# Nanobody variants against a Bacillota nucleotidyltransferase domain protein

The target is a polymerase beta nucleotidyltransferase domain-containing protein from Bacillota.

Target sequence: MENTGIKPQVIHEICHLAEQYGIDKVILFGSRARGDYKRVSDIDLAVSGKDVVRFALDVEEETSTLLKFDVVDLNSAMQQELRDSIAAEGRVLYEKI

Starting nanobody, numbered sequentially along the chain: DVQLVESGGGLVQPGGSLRLSCAASGFTSSILLWGWFRQAPGKEREFIGAIRLRDDSTFYAVSVKGRFTISRDNSKNTLYLQMNSLRPEDTAVYYCAAKEYDPKLGRGKLYWGQGTLVTVSS

Predicted starting complex, target first:
């Protein structure tokens, strides 16, 4: 995944956890999707699927990074500005076939 | 409340070794990871490595892998960074950090120490 500042190993770990917890889609958004991140910027993920709560915990605990994740559930209520931002700049990291 | 205090920084010659310590207080079961960042003059703060508190597994940035080792002493609530084969580019302020995530509150937080300076120079 080009110009995100996220190590390929961490991206693979995110995808593995997504499969494990029945996640349908993981979308990177925010500064790391735009390419204007700082090295300590959060990893912002918009997620849909079965066990989003467990997924959110395990990306924090099990991935090989100290960076904080901000996981939002695509099926939850959210501000229209955020939904528009995800649609405009989001980059798909994982999608269940 | 979580507090982190680093110590052990100083001046060291290239090729030398130095051990940093991070004393912690206030850890709860919500603390998942404990590790180190550094910030060189004029650069952004960068990740060095961490230990996962659940199983003591460690992981490192590519730039320090094989030279730096993270360990902890649970009885002293202290995290260590053993730095070997030091280079001038390792000169930086070194920060201890701890990652908290509380799923009940849906909040995440990264706690920081104040930093300790390491200078690698002839």
């Amino acid at each position: 995944m080009e110009n995100t500042g996220i190590k390929p190993q961490v991206i693979h770990e995110i995808c593995h956890l997504a499969e494990q917890y029945g996640i349908d889609k993981v979308i990177l958004f925010g500064s790391r999707a735009r390419g204007d991140y700082k090295r300590v910027s959060d990893i912002d993920l918009a997620v849909s699927g079965k066990d989003v709560v467990r997924f959110a915990l395990d990306v924090e605990e099990e991935t090989s990074t100290l960076l904080k994740f901000d996981v939002v559930d695509l099926n939850s209520a959210m501000q229209q500005e955020l939904r528009d931002s995800i649609a405009a700049e989001g980059r798909v990291l994982y999608e269940k076939i | 409340d979580v507090q982190l205090v680093e110590s052990g920084g100083g001046l060291v010659q290239p090729g030398g070794s130095l051990r940093l310590s991070c004393a912690a207080s206030g850890f709860t079961s919500s603390i998942l990871l404990w590790g180190w960042f550094r910030q060189a003059p004029g650069k952004e703060r960068e990740f060095i490595g961490a230990i996962r508190l659940r199983d003591d597994s460690t992981f490192y940035a590519v730039s320090v892998k094989g030279r730096f080792t993270i360990s902890r002493d649970n009885s002293k609530n202290t995290l260590y960074l053993q730095m070997n084969s030091l280079r001038p580019e390792d000169t930086a302020v070194y920060y201890c950090a701890a990652k908290e995530y509380d799923p009940k509150l849906g909040r995440g937080k990264l706690y920081w120490g104040q930093g300790t300076l390491v200078t690698v120079s002839s």

Every complex described here is modelled, and every outcome is a prediction rather than a measurement.

## 1. p.Phe59Asn

The CDR2 substitution p.Phe59Asn gives a large predicted loss against the starting design, which remains the parent. Binder Phe59 rests against target loop residues Ser64 and Thr65, whereas the asparagine variant cannot be placed reliably. A small amide probably cannot replace the ring's broad packing surface.

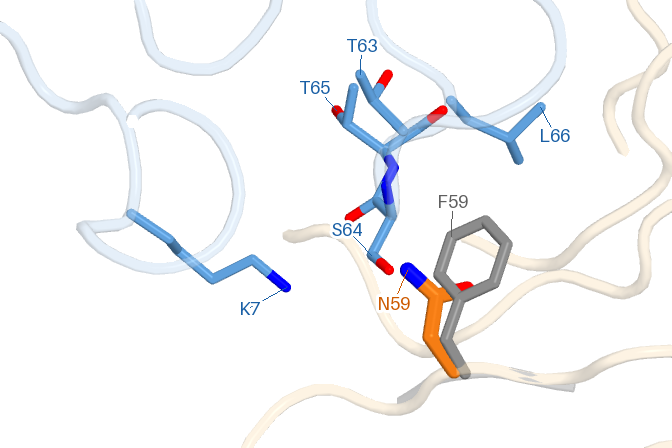
Close-up of p.Phe59Asn laid onto the parent's pose, with the old side chain gray, the new one orange, and target Lys7 and Thr63 to Leu66 blue. The close-ups each come from a single predicted structure, whose polar contacts are dashed; the text follows the consensus of the predictions, so the two can differ.

## 2. p.Gly35Val

With p.Gly35Val in CDR1, the modelled interface deteriorates sharply. Binder Gly35 only grazes target Leu66, and the valine variant has no dependable binding pose. Binder Leu33, Phe37, Phe47 and Ala50 all gather around that leucine, so glycine may serve by leaving it room.

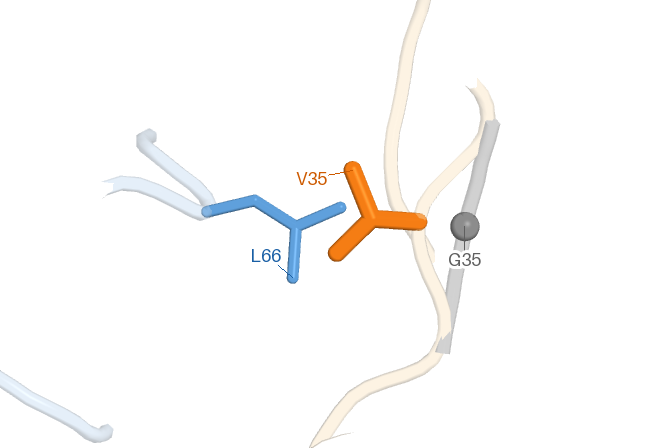
p.Gly35Val laid onto the parent's pose, beside target Leu66.

## 3. p.Leu33Ile + p.Lys109Glu

The pair p.Leu33Ile + p.Lys109Glu outperforms the parent in silico, and both substitutions are carried forward. In CDR1, isoleucine keeps leucine's hydrophobic contact with target Leu66. In CDR3, residue 109 brushes target Lys68 before and after. A better-fitting shape or relief of like-charge repulsion could contribute, but neither effect is isolated.

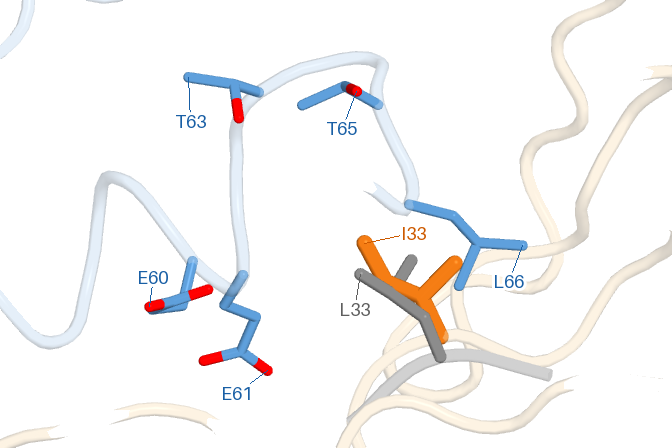
p.Leu33Ile with target Glu60, Glu61, Thr63, Thr65 and Leu66.

## 4. p.Lys104Ser

The CDR3 substitution p.Lys104Ser leaves the prediction essentially unchanged and is not kept. Neither side chain makes a lasting contact with the target, which probably explains why removing the charge matters so little.

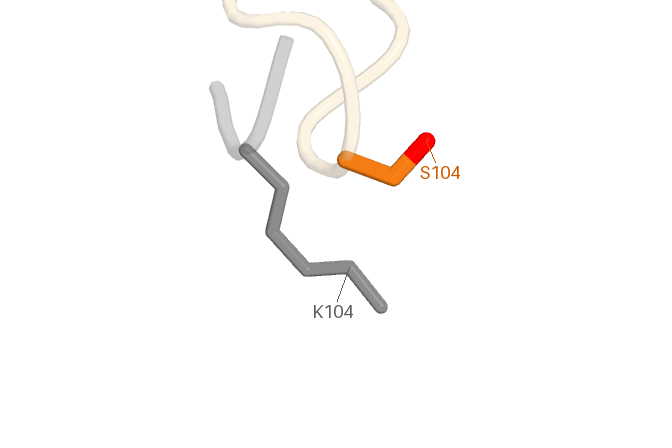
p.Lys104Ser, with no target residue near enough to draw.

## 5. p.Phe59Tyr

Adding a hydroxyl through p.Phe59Tyr is expected to hurt badly. The parent's ring lies against target Ser64 and Thr65, but the variant yields no trustworthy complex. Aromatic character alone seems insufficient: the hydroxyl may lack space or a hydrogen-bond partner.

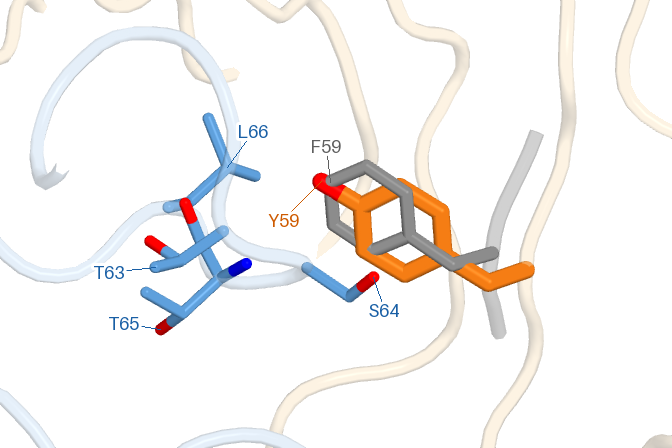
p.Phe59Tyr with target Thr63 to Leu66.

## 6. p.Arg52Asn

The CDR2 variant p.Arg52Asn underperforms heavily in silico. Binder Arg52 hydrogen-bonds to the backbone of target Glu61, Glu62 and Thr63 and leans on Glu62; with asparagine, the binder's placement is uncertain. The short amide probably cannot span the backbone groups that arginine reaches with its many hydrogen-bond donors.

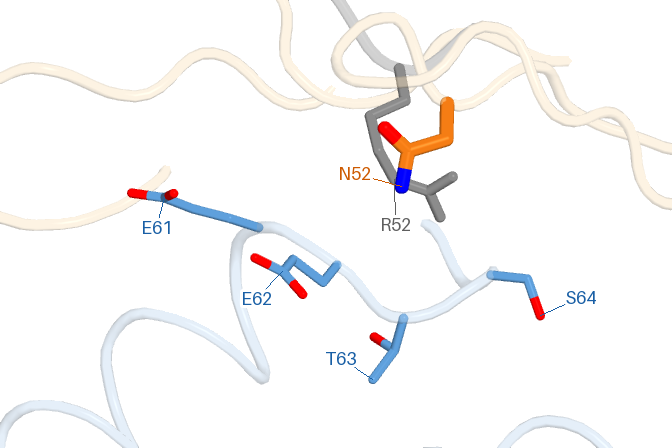
p.Arg52Asn with target Glu61 to Ser64.

## 7. p.Gly108Phe

With p.Gly108Phe in CDR3, the modelled interface holds about level, and the parent stays. Binder Gly108 skims target Glu60, Lys68 and Phe69. Phenylalanine settles against target helix residues Leu57 and Glu60, and binder Glu109 gains a salt bridge to target Lys68. However, binder Tyr101 loses its packing on those same helix residues, so one ring appears simply to replace another.

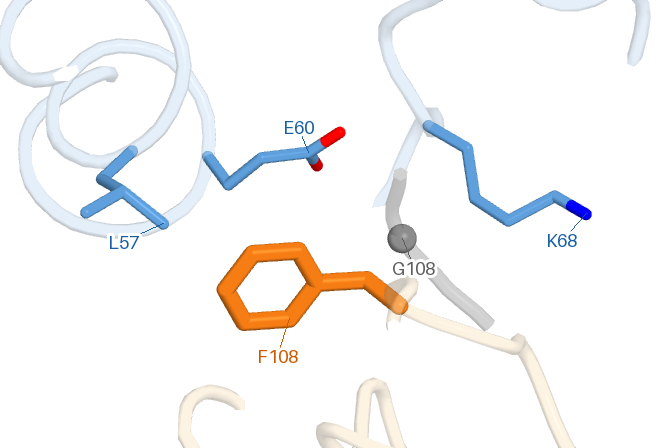
p.Gly108Phe with target Leu57, Glu60 and Lys68.

## 8. p.Ile33Gln + p.Arg52Leu

Combining p.Ile33Gln + p.Arg52Leu brings a large predicted loss. In the parent, Ile33 contacts target Leu66 and Arg52 bonds to the target backbone; the variant finds no convincing pose. Glutamine makes a hydrophobic position polar, and leucine's side chain cannot hydrogen-bond, so either could be responsible.

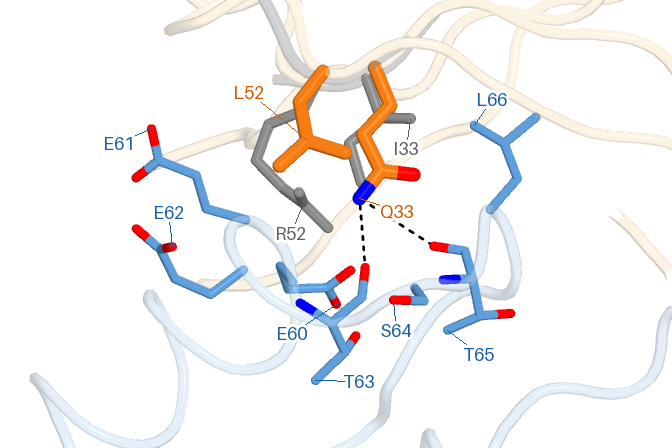
p.Ile33Gln + p.Arg52Leu with target Glu60 to Leu66.

## 9. p.Gly35Trp + p.Phe59Leu

Under p.Gly35Trp + p.Phe59Leu, the modelled interface deteriorates severely, leaving no reliable complex to inspect. Tryptophan may crowd target Leu66, which glycine only grazes, while leucine may cover target Ser64 and Thr65 less well than a flat ring. Their shares cannot be separated.

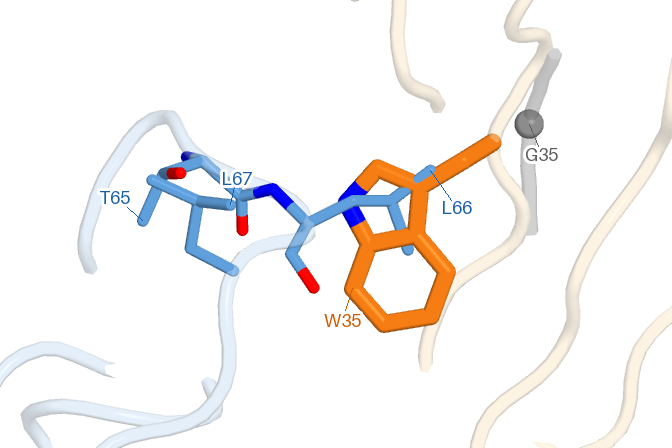
p.Gly35Trp laid onto the parent's pose, with target Thr65, Leu66 and Leu67.

## 10. p.Glu100Gly

The CDR3 substitution p.Glu100Gly produces a predicted gain and joins the parent. Neither residue contacts the target steadily, and binder Tyr101 loses its packing against target Glu60, so the contacts do not explain the result. Glycine might free the loop's backbone, or losing a negative charge might suit the target's acidic patch.

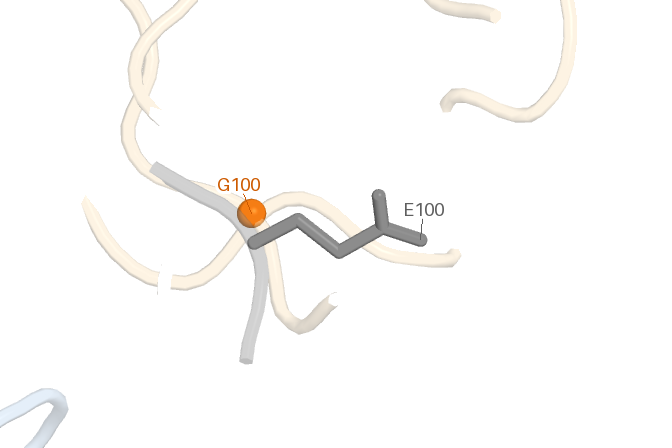
p.Glu100Gly, with no target residue close enough to show.

## 11. p.Gly108Asn

In silico, p.Gly108Asn roughly matches the parent and is not retained. Like glycine, asparagine touches target Glu60 and Lys68 only lightly. Packing is lost between binder Arg52 and target Glu62, and between binder Tyr101 and target Leu57, at no evident cost.

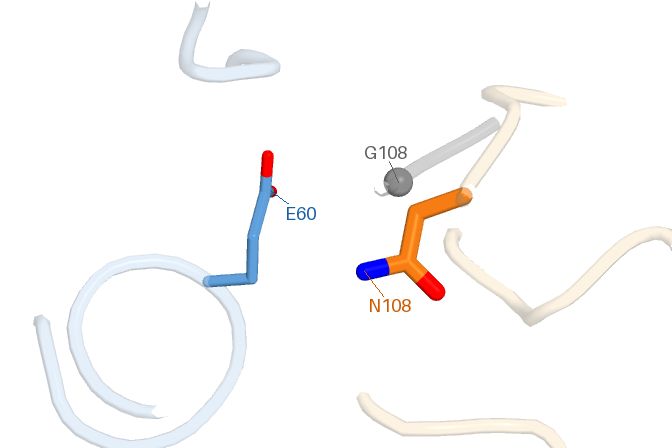
p.Gly108Asn beside target Glu60.

## 12. p.Ile33Leu + p.Gly35Asn

Together, p.Ile33Leu + p.Gly35Asn are expected to hurt greatly. Both binder positions border target Leu66 in the parent, and the variant has no well-defined pose. Because the starting design accommodates Leu33, crowding by Asn35 is the likelier cause, though it is not tested alone.

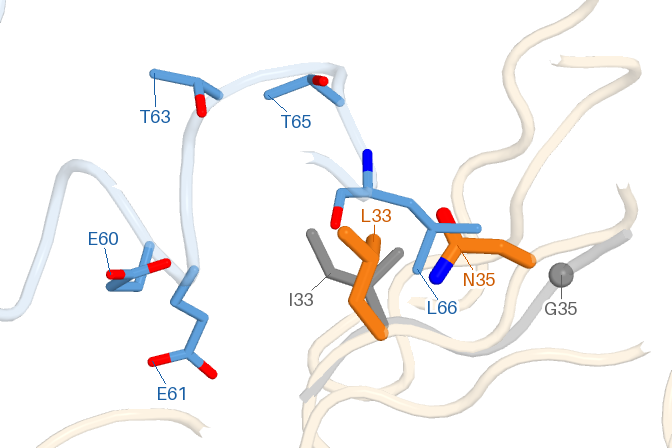
p.Ile33Leu + p.Gly35Asn laid onto the parent's pose, with target Glu60, Glu61, Thr63, Thr65 and Leu66.

## 13. p.Leu32Arg + p.Ile33Lys

The CDR1 pair p.Leu32Arg + p.Ile33Lys underperforms by a wide margin in silico. Binder Arg32 keeps leucine's contact with target Glu61. Binder Lys33 still meets target Leu66, adds packing against Glu61, and hydrogen-bonds to the backbone of target Glu60, Thr63 and Thr65. Meanwhile, binder Arg52 loses its bonds to target Glu61 and Thr63 and its packing against Glu62. The lysine may compete with Arg52, so its new bonds need not be a net benefit.

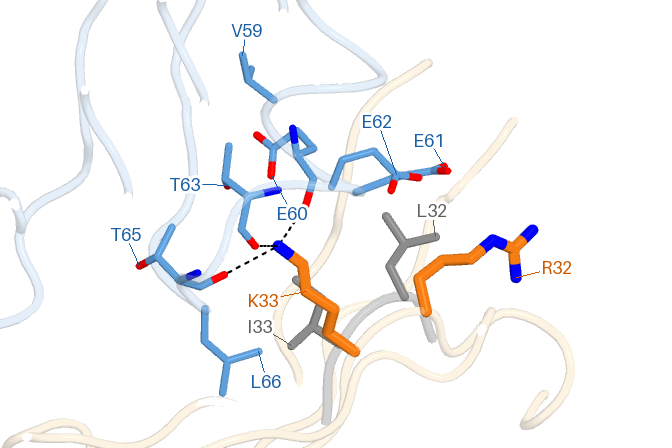
p.Leu32Arg + p.Ile33Lys with target Val59 to Thr63, Thr65 and Leu66.

## 14. p.Phe59Lys + p.Leu110Tyr

For p.Phe59Lys + p.Leu110Tyr, the predicted loss is large. The parent sets Phe59 against target Ser64 and Thr65, and CDR3 Leu110 against target Lys68; the variant cannot be positioned with confidence. Losing the ring at 59 could suffice, which leaves the effect of Tyr110 unknown.

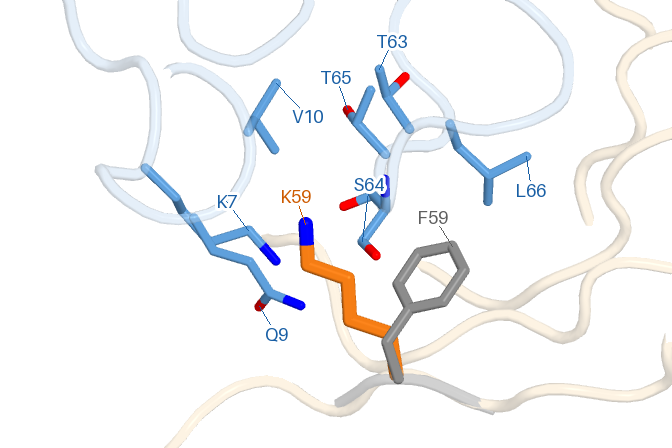
p.Phe59Lys laid onto the parent's pose, with target Lys7, Gln9, Val10 and Thr63 to Leu66.

## 15. p.Pro103Tyr

With p.Pro103Tyr in CDR3, the modelled interface improves, and this variant becomes the parent. Proline has no steady partner on the target, whereas tyrosine lies against Leu57 of the target helix. The ring probably helps by covering hydrophobic surface without displacing other contacts, although removing proline may also relax the loop.

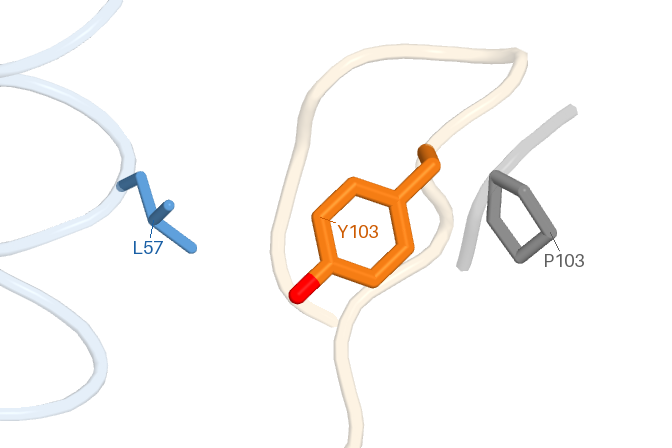
p.Pro103Tyr beside target Leu57.

## 16. p.Leu32Arg + p.Glu109Arg

The combination p.Leu32Arg + p.Glu109Arg is expected to hurt severely. Binder Leu32 contacts target Glu60 and Glu61; arginine retains only Glu61, adding a salt bridge to it. Binder residue 109 still brushes target Lys68, now with a like charge. Lost packing, repulsion or both may outweigh the new bridge.

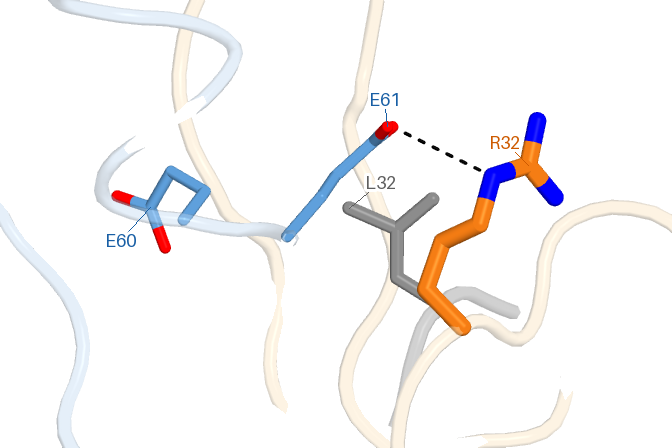
p.Leu32Arg with target Glu60 and Glu61.

## 17. p.Ile33Lys + p.Gly108Thr

With p.Ile33Lys + p.Gly108Thr, the modelled interface deteriorates steeply. Binder Lys33 trades contact with target Leu66 for packing against Glu61 and backbone bonds to Glu60, Thr63 and Thr65. Binder Thr108 meets target Glu60 more fully than glycine does. Elsewhere, binder Leu32 loses target Glu60, and binder Arg52 and Lys99 lose backbone bonds to target Thr63 and Thr65, respectively. Since position 108 tolerates other substitutions, disruption by Lys33 is the likelier explanation.

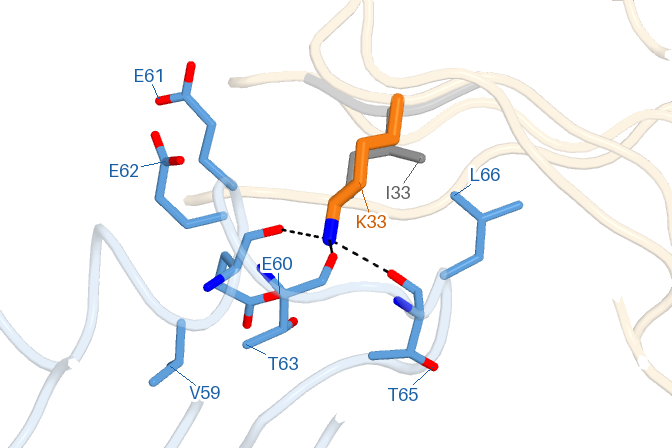
p.Ile33Lys with target Val59 to Thr63, Thr65 and Leu66.

## 18. p.Phe59Pro + p.Lys99Arg

The variant p.Phe59Pro + p.Lys99Arg greatly underperforms in silico and has no credible pose. In the parent's CDR3, Lys99 bonds to the backbone of target Glu60, Thr65 and Leu67, lies against Glu60 and Leu66, and forms a salt bridge with Glu60. Arginine keeps the charge but may not fit this geometry. Proline also removes the aromatic ring from beside target Ser64 and Thr65, so the cause is unresolved.

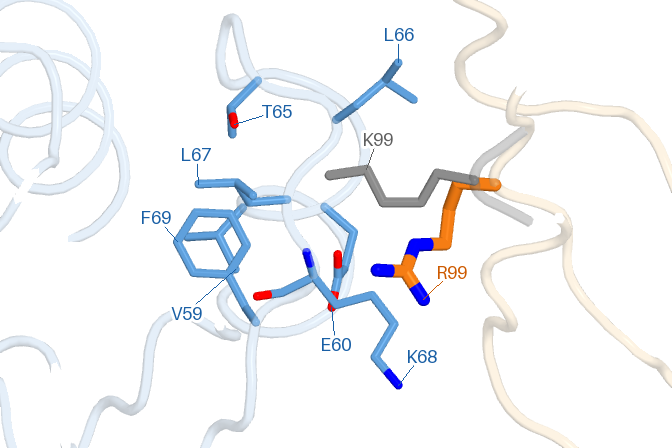
p.Lys99Arg laid onto the parent's pose, with target Val59, Glu60 and Thr65 to Phe69.

## What the predictions favor

The best design overall is variant 15, carrying p.Leu33Ile + p.Glu100Gly + p.Pro103Tyr + p.Lys109Glu. It far outperforms the starting design in silico, and its interface is modelled with confidence.

Final sequence: DVQLVESGGGLVQPGGSLRLSCAASGFTSSILIWGWFRQAPGKEREFIGAIRLRDDSTFYAVSVKGRFTISRDNSKNTLYLQMNSLRPEDTAVYYCAAKGYDYKLGRGELYWGQGTLVTVSS

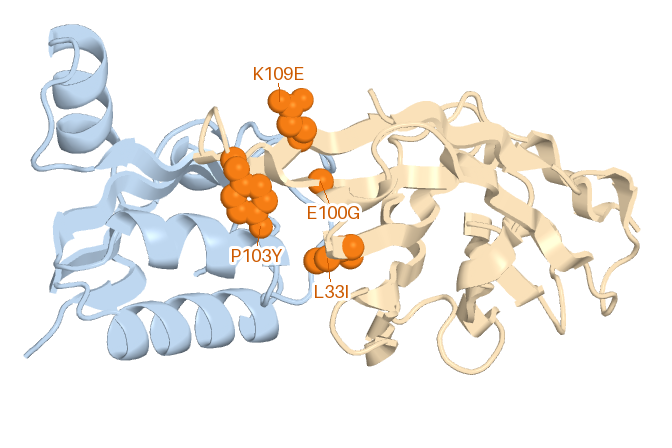
The whole final complex, with the target pale blue, the binder pale orange, and side chains that differ from the start as orange spheres.

The predictions favor a hydrophobic cradle for target Leu66, formed by binder Ile33, Phe37, Phe47 and Ala50, with glycine at 35. Beside it, they favor phenylalanine at binder position 59 against target Ser64 and Thr65. Two long, positive binder side chains, Arg52 and Lys99, hydrogen-bond to the target backbone where the helix runs into the loop.

Around this core, binder Leu32, Tyr101 and Tyr103 cover the target helix, and binder Arg54 pairs with target Glu62. Framework Glu44, Arg45 and Glu46 meet target Lys38 to Val40, though no variant tests them. Glycine is preferred to glutamate at binder position 100, while 104 and 108 tolerate the single substitutions tried.

The models disfavor adding bulk at binder position 35, shortening Arg52, or replacing Phe59, even with tyrosine. Positive residues at 32 and 33 also look unfavorable, although that evidence comes only from paired substitutions. Against this target, the predictions favor adding contact at the edge of the interface while preserving the central packing and backbone hydrogen bonds.